# Side-chain preferences of a minibinder against a Chitinophaga DUF4142 protein

The starting design was a 65-residue minibinder whose two helices lay against a largely helical site on the target, a DUF4142 domain-containing protein from Chitinophaga.

Starting design: DLPLPVIMGIVYLKLQRAIHIFKRALASTDDDTSEEEKAREQAALEAETARQTAKAIRELRELVQ

Target: MKKTTFFVVVLLGIGMLSSCGNNTQHNRQRETPAESAEAINKADKSIDSLSASFAVNAADDGMMEVAMGKLALEKATDPRVKAFATMSVNDRTKINEELKAIAEKRKIALPSDLSAAGMKAIDKLSQKSGKRFEKEYIAEMVDNHDLDVKDFNNAASNLESISMREWARKTLPIVMMHLDSARAIKNAQ

A model of the two together, with the target as the first chain:
């Protein structure tokens, strides 16, 4: 089909852009915990790579959201932001535990620590206070949950793993409710 | 197994998330940041984008094979 030719051209264009920025000296940094987990999973041919990739990303994101939510419980004064942070920490902790259990049964490795970039993001947010802290926390929750809805919707629709697909389907409404709640706070700020 | 557009969408979304995480670490791109700091952060973002794009291309090749 002639669409195969178009696909090859798009791939080559992407590859050429990547080559322009390629420098092995910049790639000497240590692997992130998520990258380490991906490498372990890729070495096991019995693991569905898309399910493993989704699980690794969801685990990394879940740790980040719990860490940011706990920071908001310490620093926010707006009752709506504190109520959102409470809900986020409670729900995401349960979501993270459920994902860990599924990954253990499927022998999928997960990151157990934030990346250096993730820790830096927490640190930068922690240096802010008052209304600026609250606005940035809520903006990040909106942005991150917008990506989460897309991730979970894709997983719920497309993953071969029945357990992972059904978990994504069950979790998606919770993520959508979190997004709606964060948006409502953002719009009132 | 999956249609090619679906596979490309999944890989692209992973790329978007990875860049999002990195941008989050560059919170100093706000209005208080000096022009020199903004330039350094933009260069870092471009380098990370290139690295993540290369990773996404490798992943896409593996999934299509």
């Amino acid at each position: 089909m002639k669409k195969t030719t178009f696909f090859v051209v798009v791939l080559l264009g992407i590859g050429m852009l990547s080559s322009c920025g390629n420098n092995t000296q910049h790639n000497r940094q240590r692997e992130t915990p998520a990258e380490s987990a991906e490498a372990i999973n890729k070495a096991d041919k019995s693991i569905d790579s898309l399910s493993a990739s989704f699980a690794v990303n969801a685990a990394d994101d879940g740790m980040m959201e719990v860490a940011m939510g706990k920071l908001a419980l310490e620093k926010a004064t707006d009752p709506r932001v504190k109520a959102f942070a409470t809900m986020s920490v409670n729900d995401r902790t349960k979501i993270n535990e459920e994902l860990k259990a599924i990954a253990e049964k499927r022998k999928i490795a997960l990151p157990s620590d934030l990346s250096a970039a993730g820790m830096k993001a927490i640190d930068k947010l922690s240096q802010k206070s008052g209304k600026r802290f609250e606005k940035e926390y809520i903006a990040e929750m909106v942005d991150n949950h917008d990506l989460d809805v897309k991730d979970f919707n894709n997983a719920a629709s497309n993953l071969e793993s029945i357990s992972m697909r059904e978990w994504a389907r069950k979790t998606l409404p919770i993520v959508m409710m979190h997004l709606d709640s964060a948006r409502a706070i953002k719009n009132a700020q | 197994d999956l249609p090619l557009p679906v596979i490309m969408g999944i890989v692209y979304l992973k790329l978007q998330r990875a860049i999002h995480i990195f941008k989050r670490a560059l919170a100093s791109t706000d209005d208080d940041t000096s022009e020199e700091e903004k330039a350094r952060e933009q260069a870092a973002l471009e380098a990370e984008t290139a690295r993540q794009t290369a990773k996404a291309i490798r992943e896409l090749r593996e999934l299509v094979q």

The binder's first helix supplied most of the interface, setting Lys14, Arg17, His20 and Arg24 against acidic target residues. Its second helix added salt bridges through Lys55 and Glu62, while its Ile10 and Leu63 both rested on target Leu50. All structures and binding effects described here were computed, and confirming them would take experiments.

Each round mutated the best design so far, and mutations were carried forward only where stated.

## The charged centre and its flanks

Round 1 put valine in place of Arg24 and lysine in place of Leu60. Arg24 had lain against target Met64, Met68 and Ala121, with a salt bridge to Glu140 and a hydrogen bond to Asn144; Leu60 had no consistent partner. Predicted binding was greatly reduced, and no reliable pose emerged. Valine has neither arginine's reach nor its charge, although Lys60 may also have contributed.

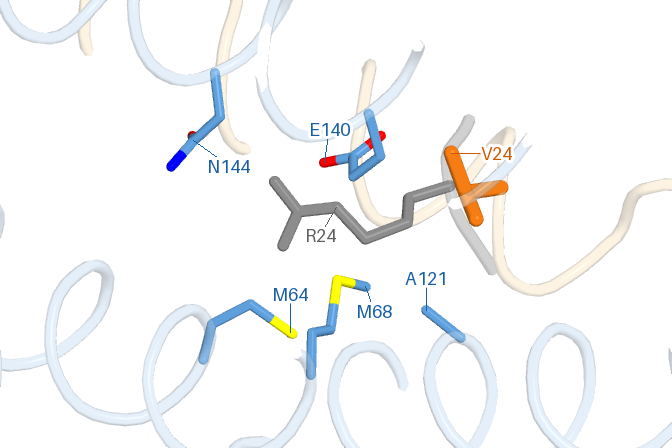
Valine (orange) in place of Arg24 (gray), with target Met64, Met68, Ala121, Glu140 and Asn144 in blue. The close-ups each come from a single predicted structure, whose polar contacts are dashed; the discussion ignores those that don't recur across predictions.

Round 2 introduced methionine in place of Arg17 and glutamate in place of Lys55. Arg17 had formed salt bridges with target Asp61, Asp148 and Asp151 and a hydrogen bond with Asn144, while Lys55 had paired with target Glu38. The variant ranked far worse and could not be placed with confidence. Both mutations removed positive charge facing acidic residues, so either could have been responsible.

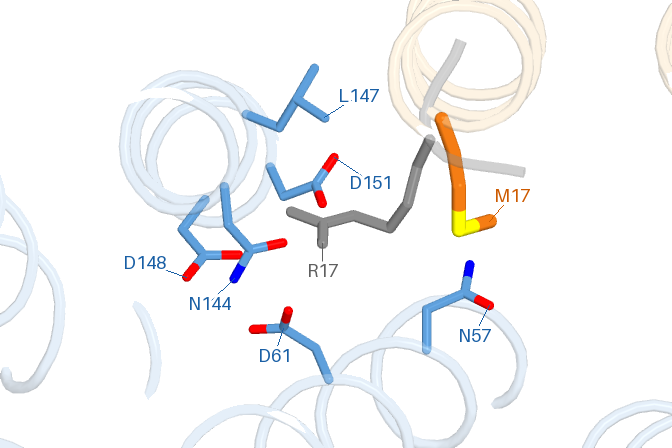
Methionine in place of Arg17, overlaid on the earlier pose near target Asp61, Asp148 and Asp151.

In round 3, valine stood in place of Leu63, which had rested on target Leu50. Predicted affinity decreased. Val63 still reached Leu50, but the binder shifted and its Arg24 left target Met64 and Met68. The shorter side chain may have supported the original seating less well.

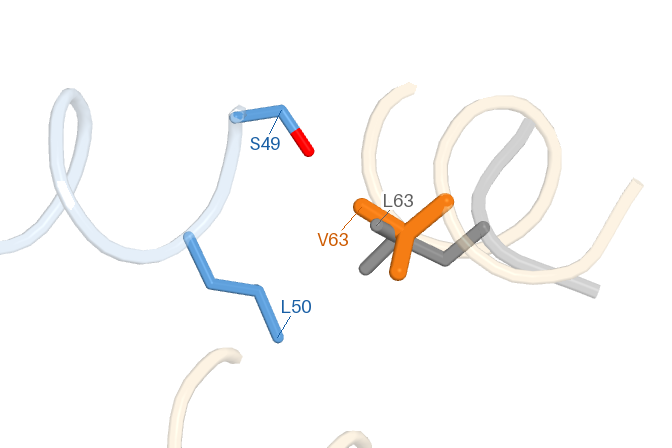
Valine in place of Leu63, beside target Ser49 and Leu50.

Round 4 combined tyrosine in place of His20 with leucine in place of Ile57. His20 had hydrogen-bonded to target Glu140 and touched Asp143 and Leu147; Ile57 made no lasting contact. The design was predicted to bind worse. Tyr20 bonded to Asp143 instead and lost Leu147, perhaps a poor exchange, though an effect of the unengaged Leu57 could not be excluded.

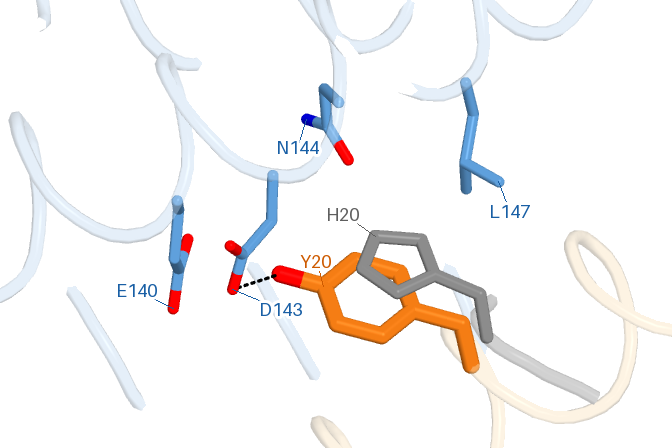
Tyrosine in place of His20, among target Glu140, Asp143 and Leu147.

Round 5 placed tyrosine in place of Ile21, which had grazed target Asp60, and aspartate in place of Thr29, which had no regular partner. By the model, binding became less likely. Tyr21 hydrogen-bonded to target Asp61 and leaned on Met64, while Asp29 paired with target Lys128 and Arg132 but approached Glu136. That repulsion, or binder Arg24 losing its methionine contacts, may have outweighed the gains.

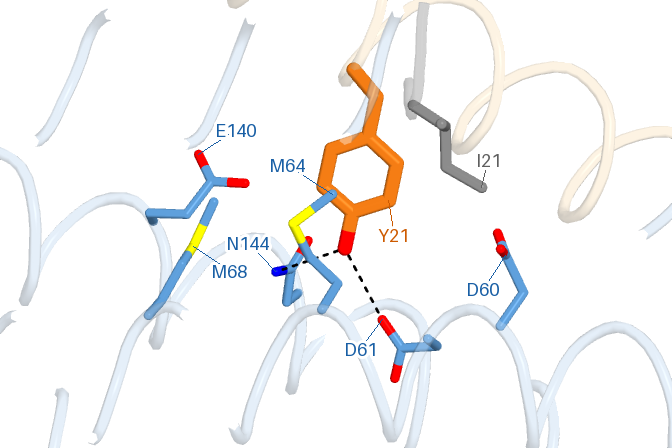
Tyrosine in place of Ile21, near target Asp60, Asp61 and Met64.

Round 6 tested only asparagine in place of Arg17, the partner of target Asp61, Asp148 and Asp151. Predicted affinity fell sharply, leaving no dependable pose. A short, neutral amide presumably could not substitute for a long, positive side chain in this aspartate cluster.

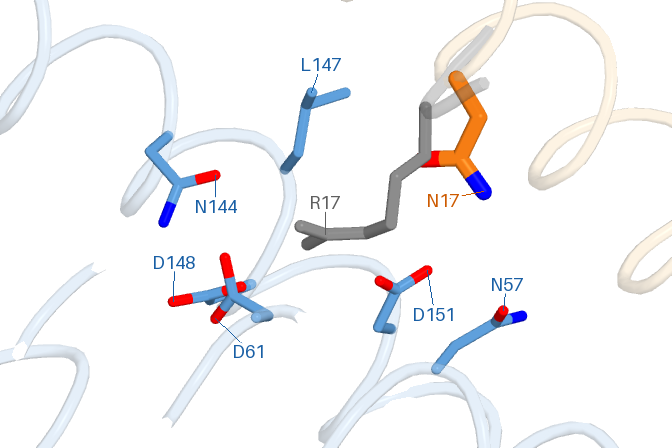
Asparagine in place of Arg17, overlaid on the earlier pose near target Asp61, Asp148 and Asp151.

## The helix ends and the interface rim

Round 7 brought phenylalanine in place of Leu4 and methionine in place of Leu60, neither of which had steadily touched the target. The variant ranked worse. The new residues also stayed unengaged, yet the binder moved and its Arg24 lost target Met64, Met68 and Ala121. Any effect was probably indirect.

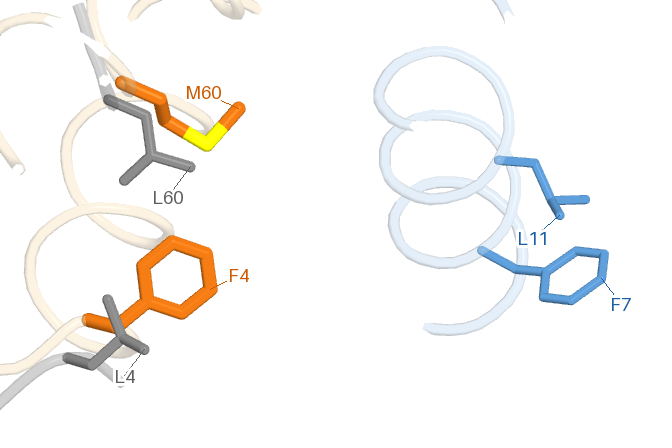
Methionine in place of Leu60 and phenylalanine in place of Leu4, with target Phe7 and Leu11.

In round 8, phenylalanine went in place of Leu63, a neighbour of target Leu50. Predicted binding was reduced. Phe63 touched both Ser49 and Leu50 of the target, but binder His20 and Arg24 lost some packing. Together with the valine result, this suggested that leucine's size and shape suited the starting interface.

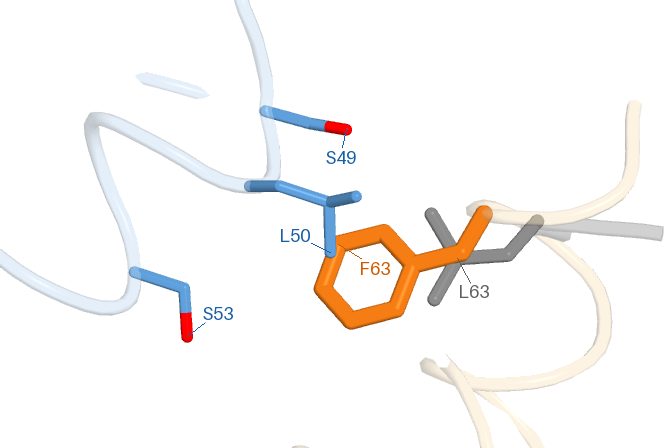
Phenylalanine in place of Leu63, beside target Ser49, Leu50 and Ser53.

Round 9 paired phenylalanine in place of Leu4 with glutamine in place of Ala54, both at positions without stable contacts. The result was less likely to bind, by the model. Phe4 reached target Thr4 and Gln54 found no partner. In the altered pose, binder Arg24 lost target Met64 and its bond to Asn144, possibly costing more than the peripheral contact offered.

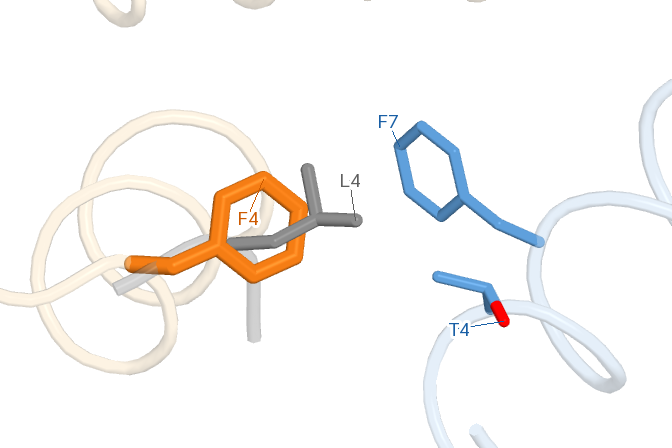
Phenylalanine in place of Leu4, near target Thr4 and Phe7.

Round 10 used phenylalanine in place of His20, the hydrogen-bond partner of target Glu140. Predicted affinity decreased. Phe20 lay against target Asp143, Asn144 and Leu147 but could not form that bond. Tyrosine had lost it too, suggesting that it mattered more than a larger ring.

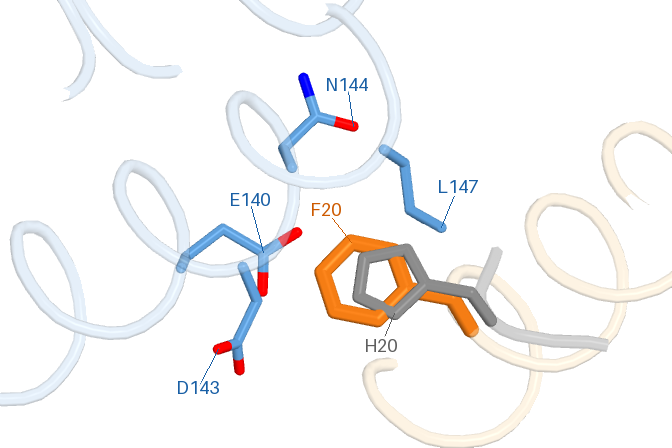
Phenylalanine in place of His20, among target Glu140, Asp143, Asn144 and Leu147.

Round 11 set serine in place of Pro3 and glutamate in place of Arg51; neither original residue had a persistent contact. The variant was predicted to bind worse. Ser3 remained free and Glu51 only brushed target Asn27, while the binder shifted and its Arg24 lost packing. Added negative charge may have been unwelcome near an acidic target surface, but the mutations were not separated.

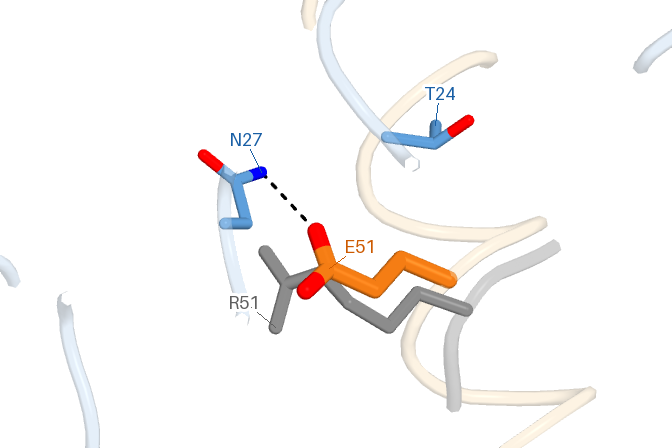
Glutamate in place of Arg51, with target Thr24 and Asn27.

## Around the connecting loop

Round 12 joined tyrosine in place of Asp30, which had skimmed target Lys128 and Arg132, to phenylalanine in place of Leu63, which had touched target Leu50. Predicted binding was essentially unchanged. Tyr30 grazed Arg132, Phe63 kept Leu50, and the backbone of binder Leu26 bonded to target Lys124. Since Phe63 alone had ranked worse, Tyr30 apparently offset its cost.

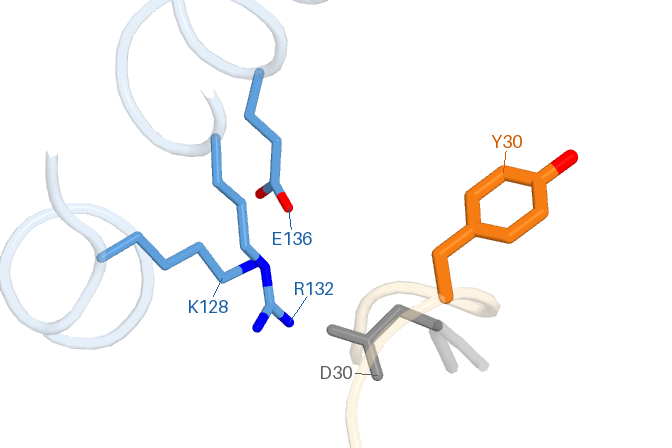
Tyrosine in place of Asp30, near target Lys128, Arg132 and Glu136.

Round 13 put tyrosine in place of Leu26, which had made no sustained contact. The design ranked better and became the best design so far. Tyr26 settled against target Lys120; as the pose adjusted, binder Phe22 met target Ala117 and the backbone of binder Ala25 bonded to target Lys124. The ring probably offered a broad surface for the hydrocarbon stem of Lys120.

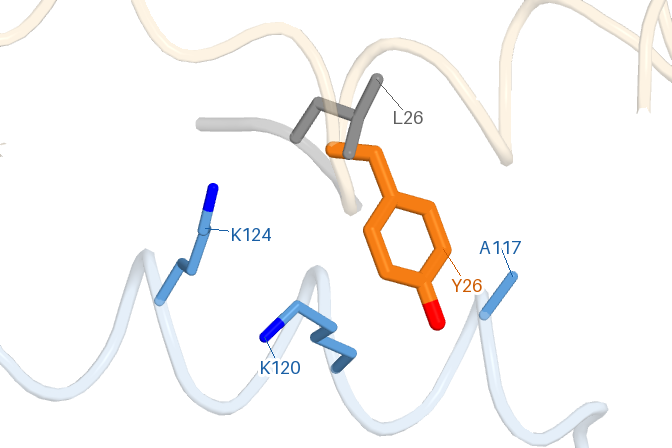
Tyrosine in place of Leu26, beside target Ala117, Lys120 and Lys124.

## The side facing the target's N-terminal region

With Tyr26 retained, round 14 added tryptophan in place of Glu48, which had sat near the like-charged target Glu35, and isoleucine in place of the unengaged Arg61. Predicted affinity dropped steeply. Neither new residue held a contact, and the displaced binder lost links from its Phe22 to target Ala117 and from its Ala25 and Glu41 to target Lys124. Those losses may have overwhelmed any relief of repulsion.

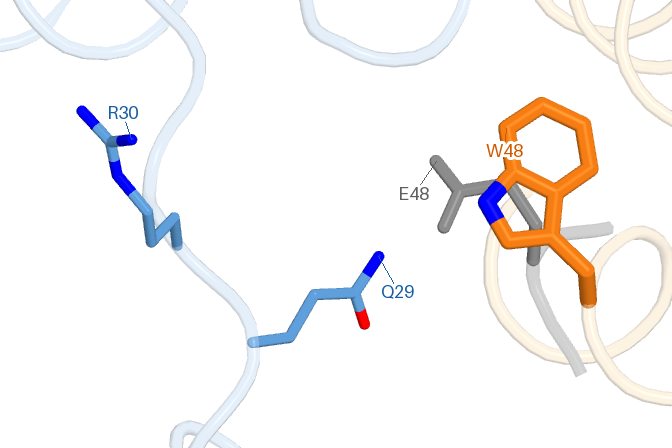
Tryptophan in place of Glu48, with target Gln29 and Arg30.

Round 15 tried serine in place of Leu15, which lacked a steady target partner. The variant ranked worse. Ser15 was likewise unengaged, but the pose changed and binder Arg17 lost its salt bridge to target Asp151. Serine, small and less suited to helices, may have weakened the support behind the binding face.

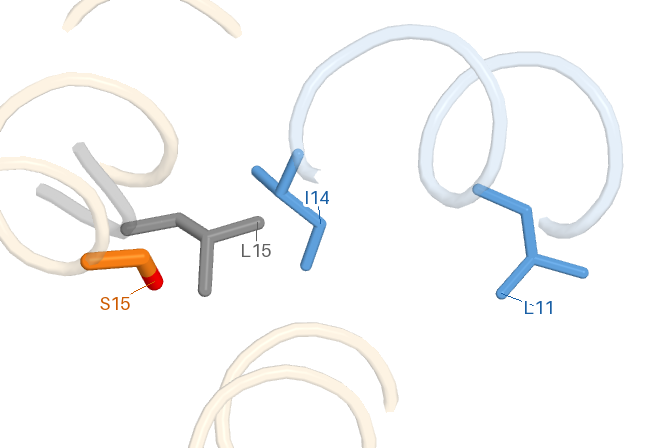
Serine in place of Leu15, with target Leu11 and Ile14.

Round 16 introduced alanine in place of Leu2, which had touched target Asn158, and lysine in place of Arg51, by then salt-bridged to target Glu35. Predicted binding was reduced. Ala2 merely brushed target Leu50 and Glu160, and Lys51 grazed target Gln29. Keeping the charge had not preserved the bridge, and either shortened side chain might explain the decline.

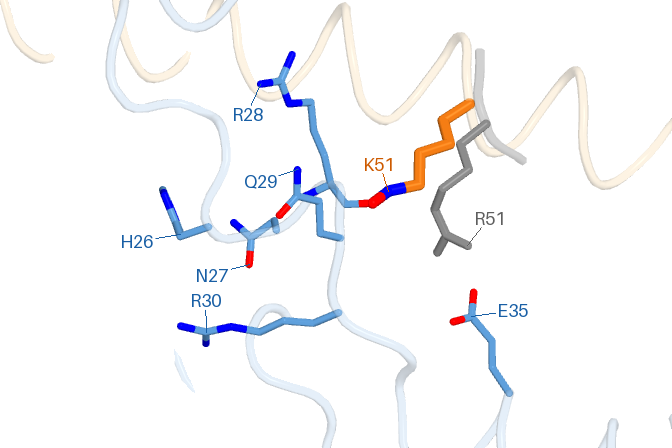
Lysine in place of Arg51, near target Gln29, Arg30 and Glu35.

## The patch around target Leu50 and Glu160

Round 17 combined phenylalanine in place of Ile10, which had rested on target Leu50, with valine in place of Ala27, then without a stable contact. Predicted affinity increased, and both mutations were kept. Phe10 spanned target Leu50, Asn154, Ala155, Asn158 and Leu159, whereas Val27 scarcely reached target Lys124. Fuller packing by the ring was a plausible cause, though neither mutation was tested alone.

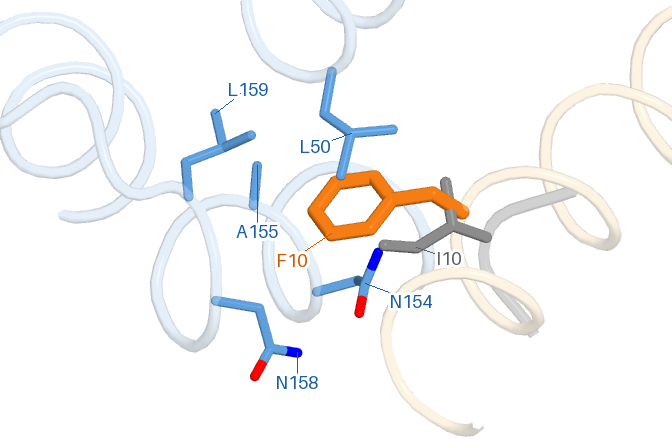
Phenylalanine in place of Ile10, among target Leu50, Asn154, Ala155, Asn158 and Leu159.

Round 18 put glycine in place of Asp1, which had lightly touched target Glu160. The variant was predicted to bind better and was retained. Gly1 stayed in marginal contact with Glu160, but in the shifted pose binder Met8 met target Phe7, and binder Tyr12 bonded to the backbone of target Met1 and Lys3. Removing a negative charge may have eased repulsion, although that did not readily explain the new contacts.

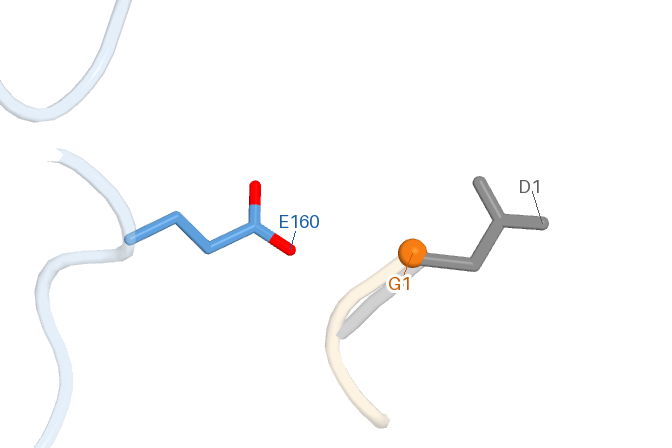
Glycine in place of Asp1 near target Glu160, with the earlier binder overlaid on the new pose.

## The interface as a whole

The best design overall carried Gly1, Phe10, Tyr26 and Val27. It ranked far better than the start, and its interface was predicted with confidence.

Final design: GLPLPVIMGFVYLKLQRAIHIFKRAYVSTDDDTSEEEKAREQAALEAETARQTAKAIRELRELVQ

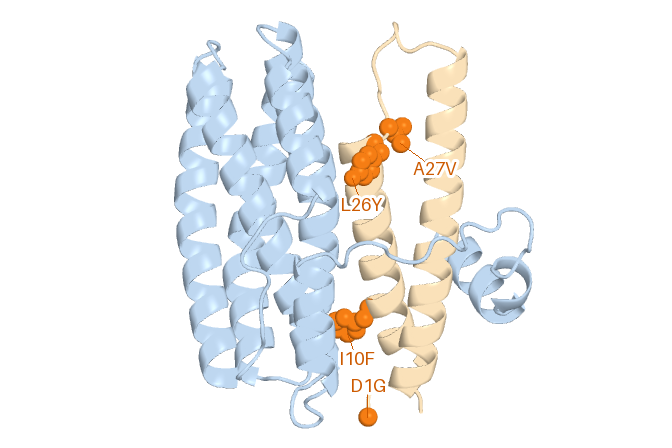
The final complex, with the target pale blue, the binder pale orange and side chains differing from the start as orange spheres.

The predictions favored a first helix that answered the target's acidic centre: arginine at binder position 17 for Asp61, Asp148 and Asp151, histidine at 20 for Glu140, and probably arginine at 24 to bridge Glu140 while lying along Met64 and Met68. Around this core, they favored tyrosine at 26 against target Lys120, leucine at 63 on target Leu50, glycine over aspartate at 1 and, tested only alongside Val27, phenylalanine at 10 between target Leu50 and Leu159. In the final model, binder Met8, Val11, Tyr12, Leu15, Ile57 and Leu60 also gave the target's N-terminal segment a largely hydrophobic surface.

The predictions disfavored neutral replacements for binder Arg17, rings at position 20 that gave up the bond to target Glu140, and serine at 15. They also argued against peripheral mutations that unseated the core, even when those mutations made contacts of their own.